Mutating a minibinder against TOM20

Target, the mitochondrial import receptor subunit TOM20 from Pezizomycotina: MERAVKEEAEAQGAMQREVIKKVVQQAKDEGFPTDLEDKESYFMSQVAQGEALTGEDPIEAALCFYKALKVYPQPKDLISIYDKTVPKEVLEILAEMVALDAGLKLGTFTGEGAPAESHGVE

Starting binder, 79 residues: SSKKEILKELKELIKELKKKAEGNPEAQEKLDEPEAKIDDFMKNISENDDDEDTLKVFRSYIFPILPIIFSVIWSIEKQ

Structure prediction before any mutation:
């Protein structure tokens, strides 16, 4: 009884990680806007969509917040806002997505960034 | 409350950005509407209610401000 519950939880977690890897890779393959005006529109769209999904599909919500983070000029500031306003379930998935993306390691809550550097350089 | 903390942080960020955008009046003017919205939220916000329903409403009002701040940060960094 207890073993069967544990085995199902482990399988669910493994499946979730595979989905997370796939959707992050798909987002990277699609690419992100490079023009400033397109970045602004993309950011607004992704944050709004992520908000709409937060109570419905935590993985898709986290993906939208991840996509918005990819185009934001100071990702540490956005992560701080997310950390204070976004439900924990979505934040945990977002942290996994950020960990898969070396370009976002600066100041991320998944680990390698120093939390309180206000240099404005790198 | 988390909502008040975010509003204070955004207000301070806007003040800092207005100083950094000295000599760029277009960037400074972009921040006027976000600043006014933050002041209005501070005036109307409930301090005792940080449940998910109120945070959801709060996010839907605050997240549209972020692209404007985004635009100003990029303008300053590219100068």
């Amino acid at each position: 009884m207890e073993r069967a519950v544990k085995e199902e939880a482990e399988a669910q977690g493994a499946m979730q990680r595979e989905v997370i890897k796939k959707v992050v890779q798909q987002a990277k393959d699609e690419g992100f806007p490079t023009d400033l005006e397109d970045k602004e529109s993309y950011f607004m769209s992704q944050v709004a969509q992520g908000e709409a999904l937060t109570g419905e599909d935590p993985i898709e919500a986290a993906l939208c917040f991840y996509k918005a983070l990819k185009v934001y000029p100071q990702p540490k500031d956005l992560i701080s806002i997310y950390d204070k306003t976004v439900p924990k379930e979505v934040l945990e998935i977002l942290a996994e997505m950020v960990a898969l993306d070396a370009g976002l390691k600066l100041g991320t809550f998944t680990g390698e960034g120093a939390p309180a550097e206000s240099h404005g350089v790198e | 409350s988390s909502k008040k903390e975010i509003l204070k942080e955004l207000k301070e960020l806007i003040k800092e950005l207005k100083k950094k955008a000295e000599g760029n009046p277009e960037a400074q003017e972009k921040l006027d509407e976000p600043e006014a919205k933050i002041d209005d939220f501070m005036k109307n916000i409930s301090e005792n209610d940080d449940d998910e329903d109120t945070l959801k409403v709060f996010r839907s009002y605050i997240f549209p401000i972020l692209p404007i701040i985004f635009s100003v940060i990029w303008s300053i960094e590219k100068q």

The site on the target has a nonpolar middle, including Phe43, Met44, Val47, Phe65, Tyr72, Pro73 and Ile81, bordered by charged residues such as Glu37, Glu40, Glu51, Asp77 and Lys84. The starting binder lays helix 3 across this surface, while its helix 1 meets target Lys84 and Thr85.

Every structure and effect described here is computed, not measured. Each step is compared with the parent sequence, meaning the best design so far. Residues belong to the binder unless marked as the target's.

Step 1. Is binding preserved, improved, or reduced following E52P, L55R and F63Y? Prediction: Reduced. In the parent sequence, Phe63 rests on target Val47 and Phe65, while Glu52 and Leu55 only graze the target. The variant cannot be placed reliably, so its contacts are unknown. A hydroxyl may be unwelcome in that nonpolar patch, or proline may disturb helix 3. The starting binder stays.

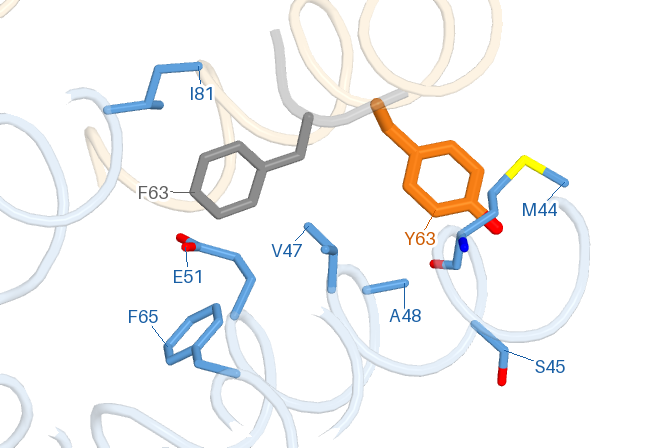
F63Y near target Val47 and Phe65, with the old side chain gray, the new one orange and target residues blue. Dashes in these pictures mark polar contacts in a single prediction; the text follows the consensus of the predictions, so the two can differ.

Step 2. How would you describe the impact of F63G, P67F and I73G on binding? Prediction: Strongly negative, most likely. The glycines remove side chains that cover target Val47, Phe65 and Pro73, and may also loosen the helix. Phenylalanine adds bulk where Pro67 meets target Phe43 and Met44. No dependable complex emerges to separate these explanations, and all three mutations are dropped.

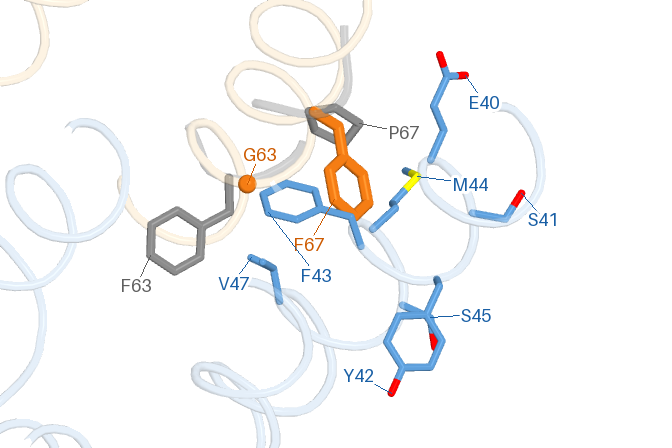
P67F and F63G, laid onto the earlier pose, near target Phe43, Met44 and Val47.

Step 3. What is the binding outcome of E5R and R59S? Prediction: A large reduction. Glu5 forms a salt bridge with target Lys84, and Arg59 forms one with target Glu51 while hydrogen bonding to the backbone of target Thr85. The variant's placement is uncertain, but Arg5 would face a like charge and serine is probably too short for either arginine interaction. Neither is kept.

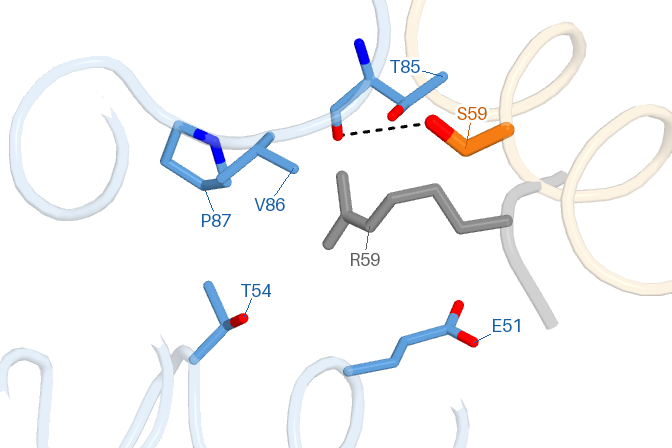
R59S beside target Glu51, Thr85 and Pro87.

Step 4. Is binding diminished in the variant with I6V and E9D? Prediction: No; it is enhanced. Both helix 1 side chains shorten. Val6 still touches target Lys84 but leaves target Thr85, and Asp9 preserves the salt bridge to that lysine, which Ser2 now also reaches. Leu66 loses target Ile81. Shorter side chains may let helix 1 settle more comfortably. Both mutations enter the parent sequence.

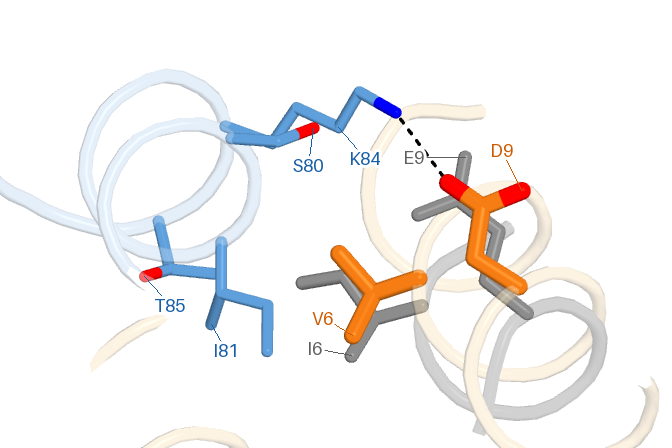
I6V and E9D beside target Lys84 and Thr85.

Step 5. Do K56R and W74F leave binding unchanged? Prediction: Yes, essentially unchanged. Position 56 only brushes target Glu51 with either side chain. Phe74 keeps the tryptophan's contacts with target Leu36 and Pro73 and adds target Lys39, suggesting that either aromatic ring can serve here. The parent sequence remains that of step 4.

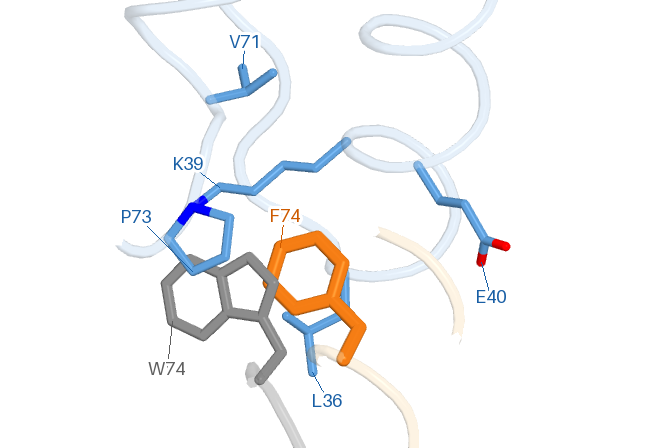
W74F among target Leu36, Lys39 and Pro73.

Step 6. Where does the variant with R59N and S71L land relative to the parent sequence? Prediction: Far below it. Asparagine cannot reproduce the salt bridge from Arg59 to target Glu51, and leucine lacks the hydroxyl that bonds Ser71 to target Glu40. Either loss could matter, though there is no trustworthy bound structure to check. Both mutations are discarded.

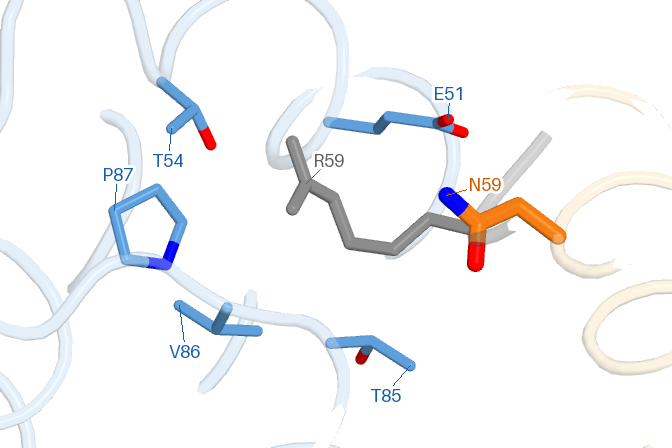
R59N near target Glu51 and Thr85.

Step 7. Is binding preserved, improved, or reduced following L13I and I62V? Prediction: Preserved. Ile13 sits against target Asp77, which leucine hardly reaches, and position 62 has no lasting target contact in either form. Elsewhere, Val6 gains target Thr85 while Ser71 loses its hydrogen bond to target Glu40. These shifts may offset each other, and neither mutation is carried forward.

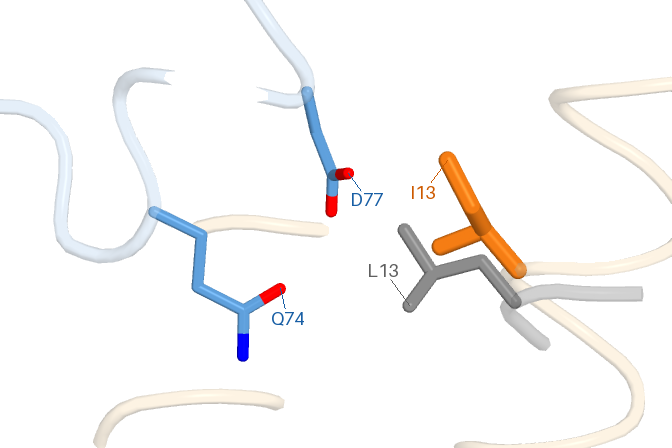
L13I beside target Gln74 and Asp77.

Step 8. How would you describe the impact of E16R, L66I and I73V on binding? Prediction: Positive, most likely. Glu16 has no steady partner, whereas Arg16 forms a salt bridge with target Asp77. The binder shifts: position 66 trades target Phe43 for target Ile81 and Tyr82, Val73 lies against target Tyr72 and Pro73, and Leu10 reaches target Ile81. Some packing around target Lys84 is lost. Both charge pairing and the new seating may contribute, and all three mutations join the parent sequence.

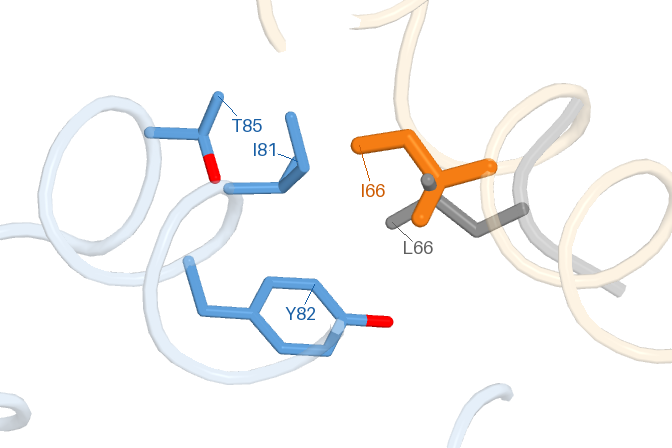
L66I near target Ile81, Tyr82 and Thr85, with the old binder laid onto the new pose.

Step 9. What is the binding outcome of V6S and K78L? Prediction: A large reduction. Val6 nestles against target Lys84 and Thr85, while Lys78 pairs with target Glu37 and Glu40. Serine makes the first position polar and leucine removes the charge from the second, plausibly weakening both ends of the interface. The variant has no convincing bound arrangement and is set aside.

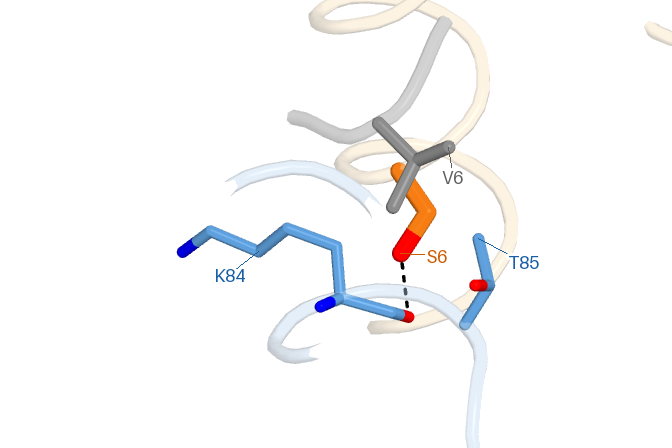
V6S beside target Lys84 and Thr85.

Step 10. Is binding diminished in the variant with R59K and P64E? Prediction: Yes, diminished. Arg59 hydrogen bonds to the backbone of target Thr85 and leans on target Pro87, but Lys59 merely skims that threonine. Positive charge alone may therefore be insufficient. Glu64 finds no steady partner and could also be unfavorable, since the proline it replaces lies near acidic target Glu51. The parent sequence stands.

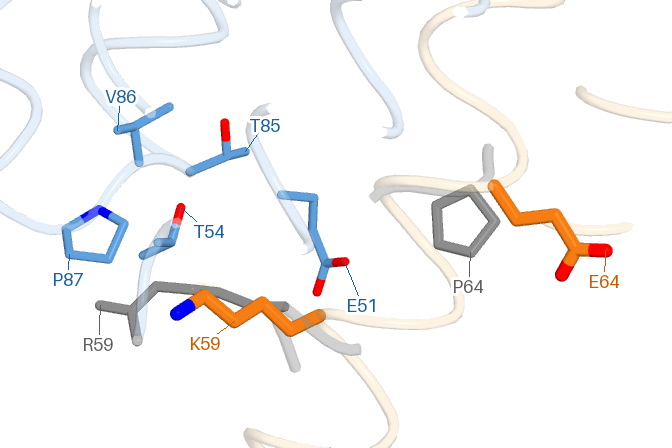
R59K and P64E with target Glu51, Thr85 and Pro87.

Step 11. Do I66Q, F70V and E77L leave binding unchanged? Prediction: No, binding goes down sharply. Phe70 sits among target Phe43, Tyr72, Asp77, Leu78 and Ile81, with Ile66 alongside on target Ile81 and Tyr82. Glu77 touches target Leu36. The new contacts cannot be modelled with confidence, but removing the ring and putting an amide beside it probably spoils the nonpolar center. None is retained.

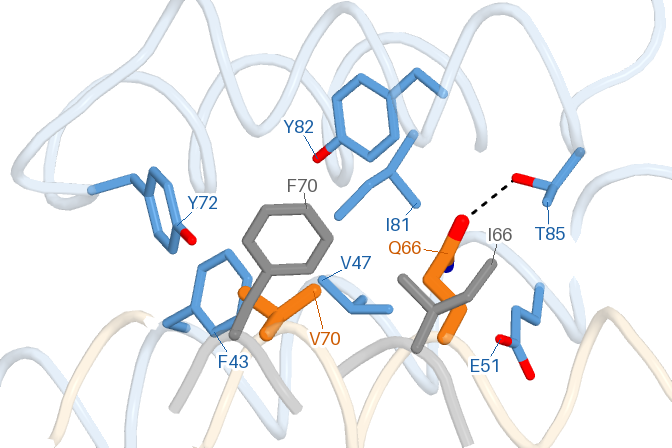
F70V and I66Q near target Phe43, Tyr72, Ile81 and Tyr82.

Step 12. Where does the variant with L13I, P67M and W74F land relative to the parent sequence? Prediction: Above it. Ile13 gains target Asp77 and Ile81. Met67 keeps target Met44 and Val47 and extends to target Ala48, while Phe74 holds the tryptophan's contacts except target Leu36. Replacing a helical proline is an appealing explanation, since the other two mutations appear in neutral steps, but those precede the shift in pose. All three pass into the parent sequence.

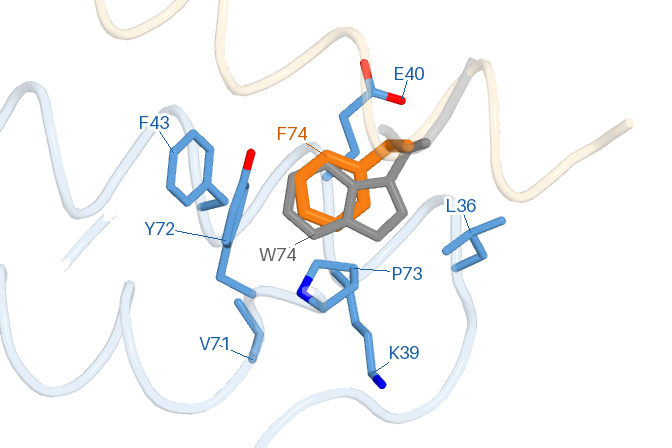
W74F among target Lys39, Glu40, Phe43, Tyr72 and Pro73.

Step 13. Is binding preserved, improved, or reduced following F70A and V73I? Prediction: Reduced. Ala70 touches only target Tyr72 and Pro73, giving up the ring's reach to target Phe43, Leu78 and Ile81. Ile73 keeps target Pro73 but loses target Tyr72 and Gln74. The binder moves, and Leu10 and Ile13 leave target Ile81. The missing ring is a likely cause, and both mutations are dropped.

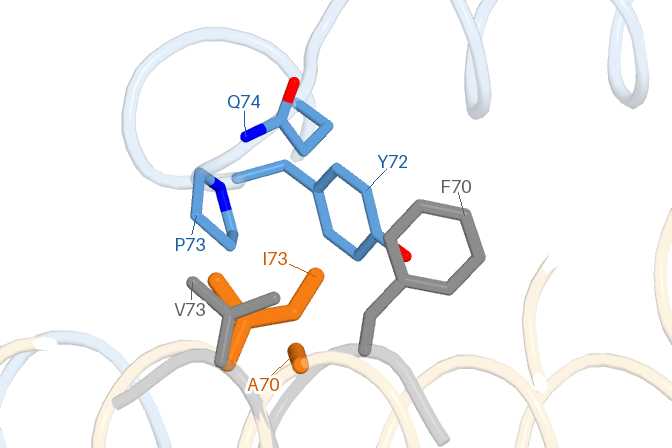
F70A and V73I near target Tyr72, Pro73 and Gln74, with the old binder laid onto the new pose.

Step 14. How would you describe the impact of F63P and F74W on binding? Prediction: Strongly negative, most likely. Phe63 spans target Val47, Glu51, Phe65 and Thr85, whereas Pro63 retains only the glutamate and may distort the helix. Trp74 adds target Leu36 and Val71. Because the two rings at position 74 appear interchangeable in step 5, suspicion falls mainly on the proline. The parent sequence is unchanged.

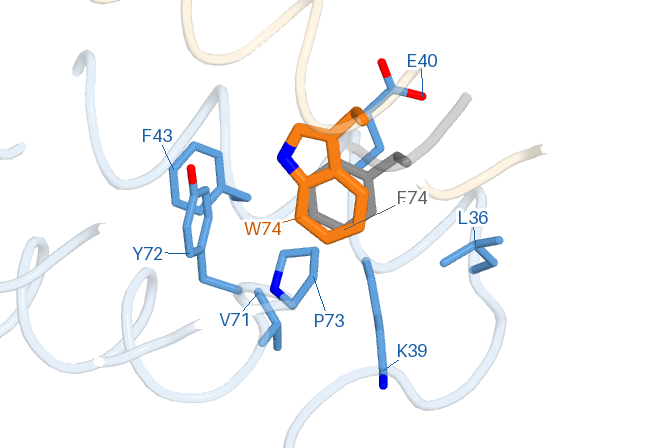
F74W among target Leu36, Phe43, Val71 and Pro73.

Step 15. What is the binding outcome of D9E, V73F and E77M? Prediction: A reduction. Glu9 keeps the salt bridge to target Lys84 and adds a hydrogen bond to target Ser80. However, Phe73 loses target Tyr72, and Met77 largely gives up the glutamate's packing against target Leu36 and Pro73. A poorer fit along this target loop may outweigh the added bond. None is adopted.

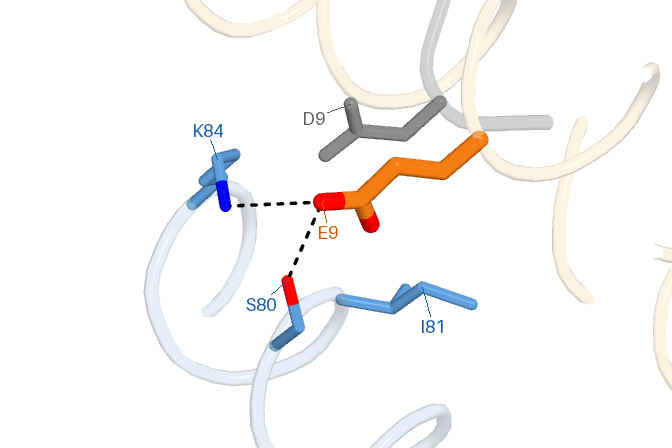
D9E beside target Ser80, Ile81 and Lys84.

Step 16. Is binding diminished in the variant with I13L, M67W and S71M? Prediction: Yes, greatly diminished. Leu13 lets go of target Asp77 and Ile81. Trp67 leaves target Val47 and Ala48 for a patch around target Phe43 and Tyr72, and Met71 reaches target Leu36. The binder shifts and Phe70 loses target Phe43, suggesting that the added bulk displaces useful packing. The variant is discarded.

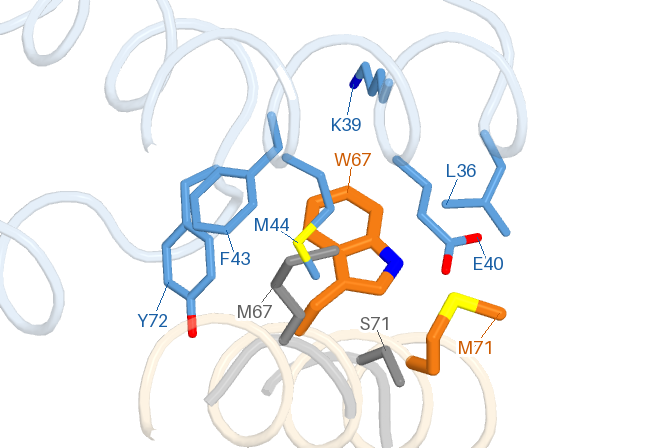
M67W and S71M near target Leu36, Phe43, Met44 and Tyr72, with the old binder laid onto the new pose.

Step 17. Do V6A and M67I leave binding unchanged? Prediction: No, binding goes up. Ile67 covers target Met44, Val47 and Ala48 just as methionine does, and Ala6 touches target Lys84 and Thr85 more lightly than valine, so these contacts alone do not explain the gain. Neighbors may fit better: Glu5 now meets target Lys84, Asp9 hydrogen bonds to target Ser80, and Ser71 rests on target Met44. Both mutations enter the parent sequence.

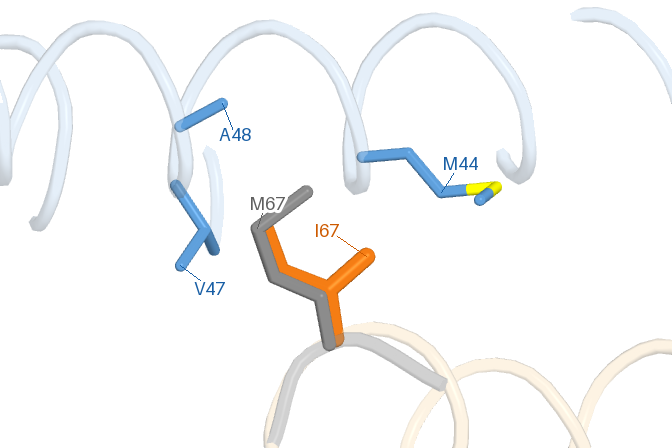
M67I against target Met44, Val47 and Ala48.

Step 18. Where does the variant with S2M and K78R land relative to the parent sequence? Prediction: On par. Position 2 scarcely contacts target Lys84 either way. Arg78 stays against target Leu36 and exchanges a salt bridge with target Glu37 for one with target Glu40, apparently an even trade. Neither mutation is kept.

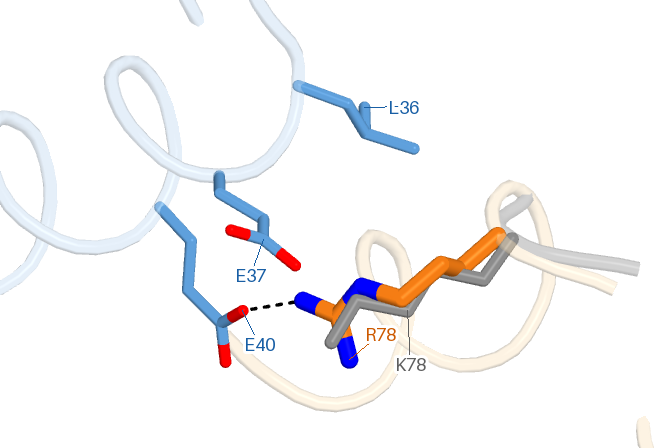
K78R near target Leu36, Glu37 and Glu40.

The best design comes from step 17. It has a confidently modelled interface and is predicted to bind far better than the start, from which it differs by I6A, E9D, L13I, E16R, L66I, P67I, I73V and W74F.

Final binder: SSKKEALKDLKEIIKRLKKKAEGNPEAQEKLDEPEAKIDDFMKNISENDDDEDTLKVFRSYIFPIIIIIFSVVFSIEKQ

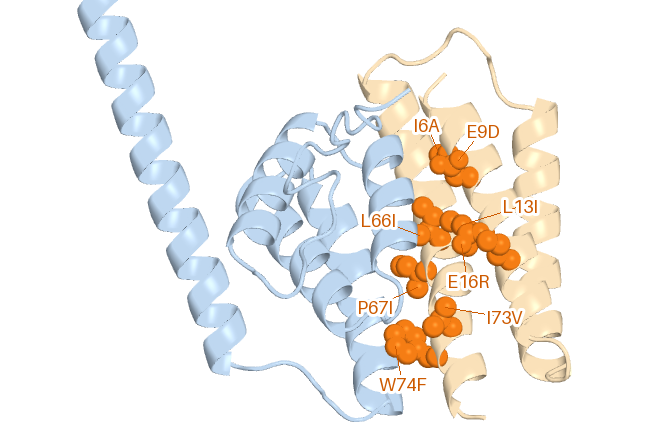
The final complex, with the target pale blue, the binder pale orange and side chains that differ from the start as orange spheres.

Against this target, the predictions favor a nonpolar face on helix 3 with well-matched side chain sizes. Phe63 covers target Val47 and Phe65, Phe70 sits among target Phe43, Tyr72, Leu78 and Ile81, and phenylalanine or tryptophan at 74 lies by target Pro73. Between the rings, they favor medium or small aliphatic residues: Ile66, isoleucine or methionine at 67, and Val73.

Around that center, they favor Asp9 facing target Lys84, Arg16 facing target Asp77, Arg59 beside target Thr85 and Pro87, and lysine or arginine at 78 near target Glu37 and Glu40. Helix 1 fares best with a small nonpolar residue at 6 and with Leu10 and Ile13 on target Ile81.

The predictions argue against replacing Phe63, Phe70 or Arg59, placing aromatic rings at 67 or 73, enlarging Ser71, making 6 or 66 polar, reversing the charge at 5, or removing it at 77 or 78. Every step changes several residues together, so each of these single-position preferences remains an inference.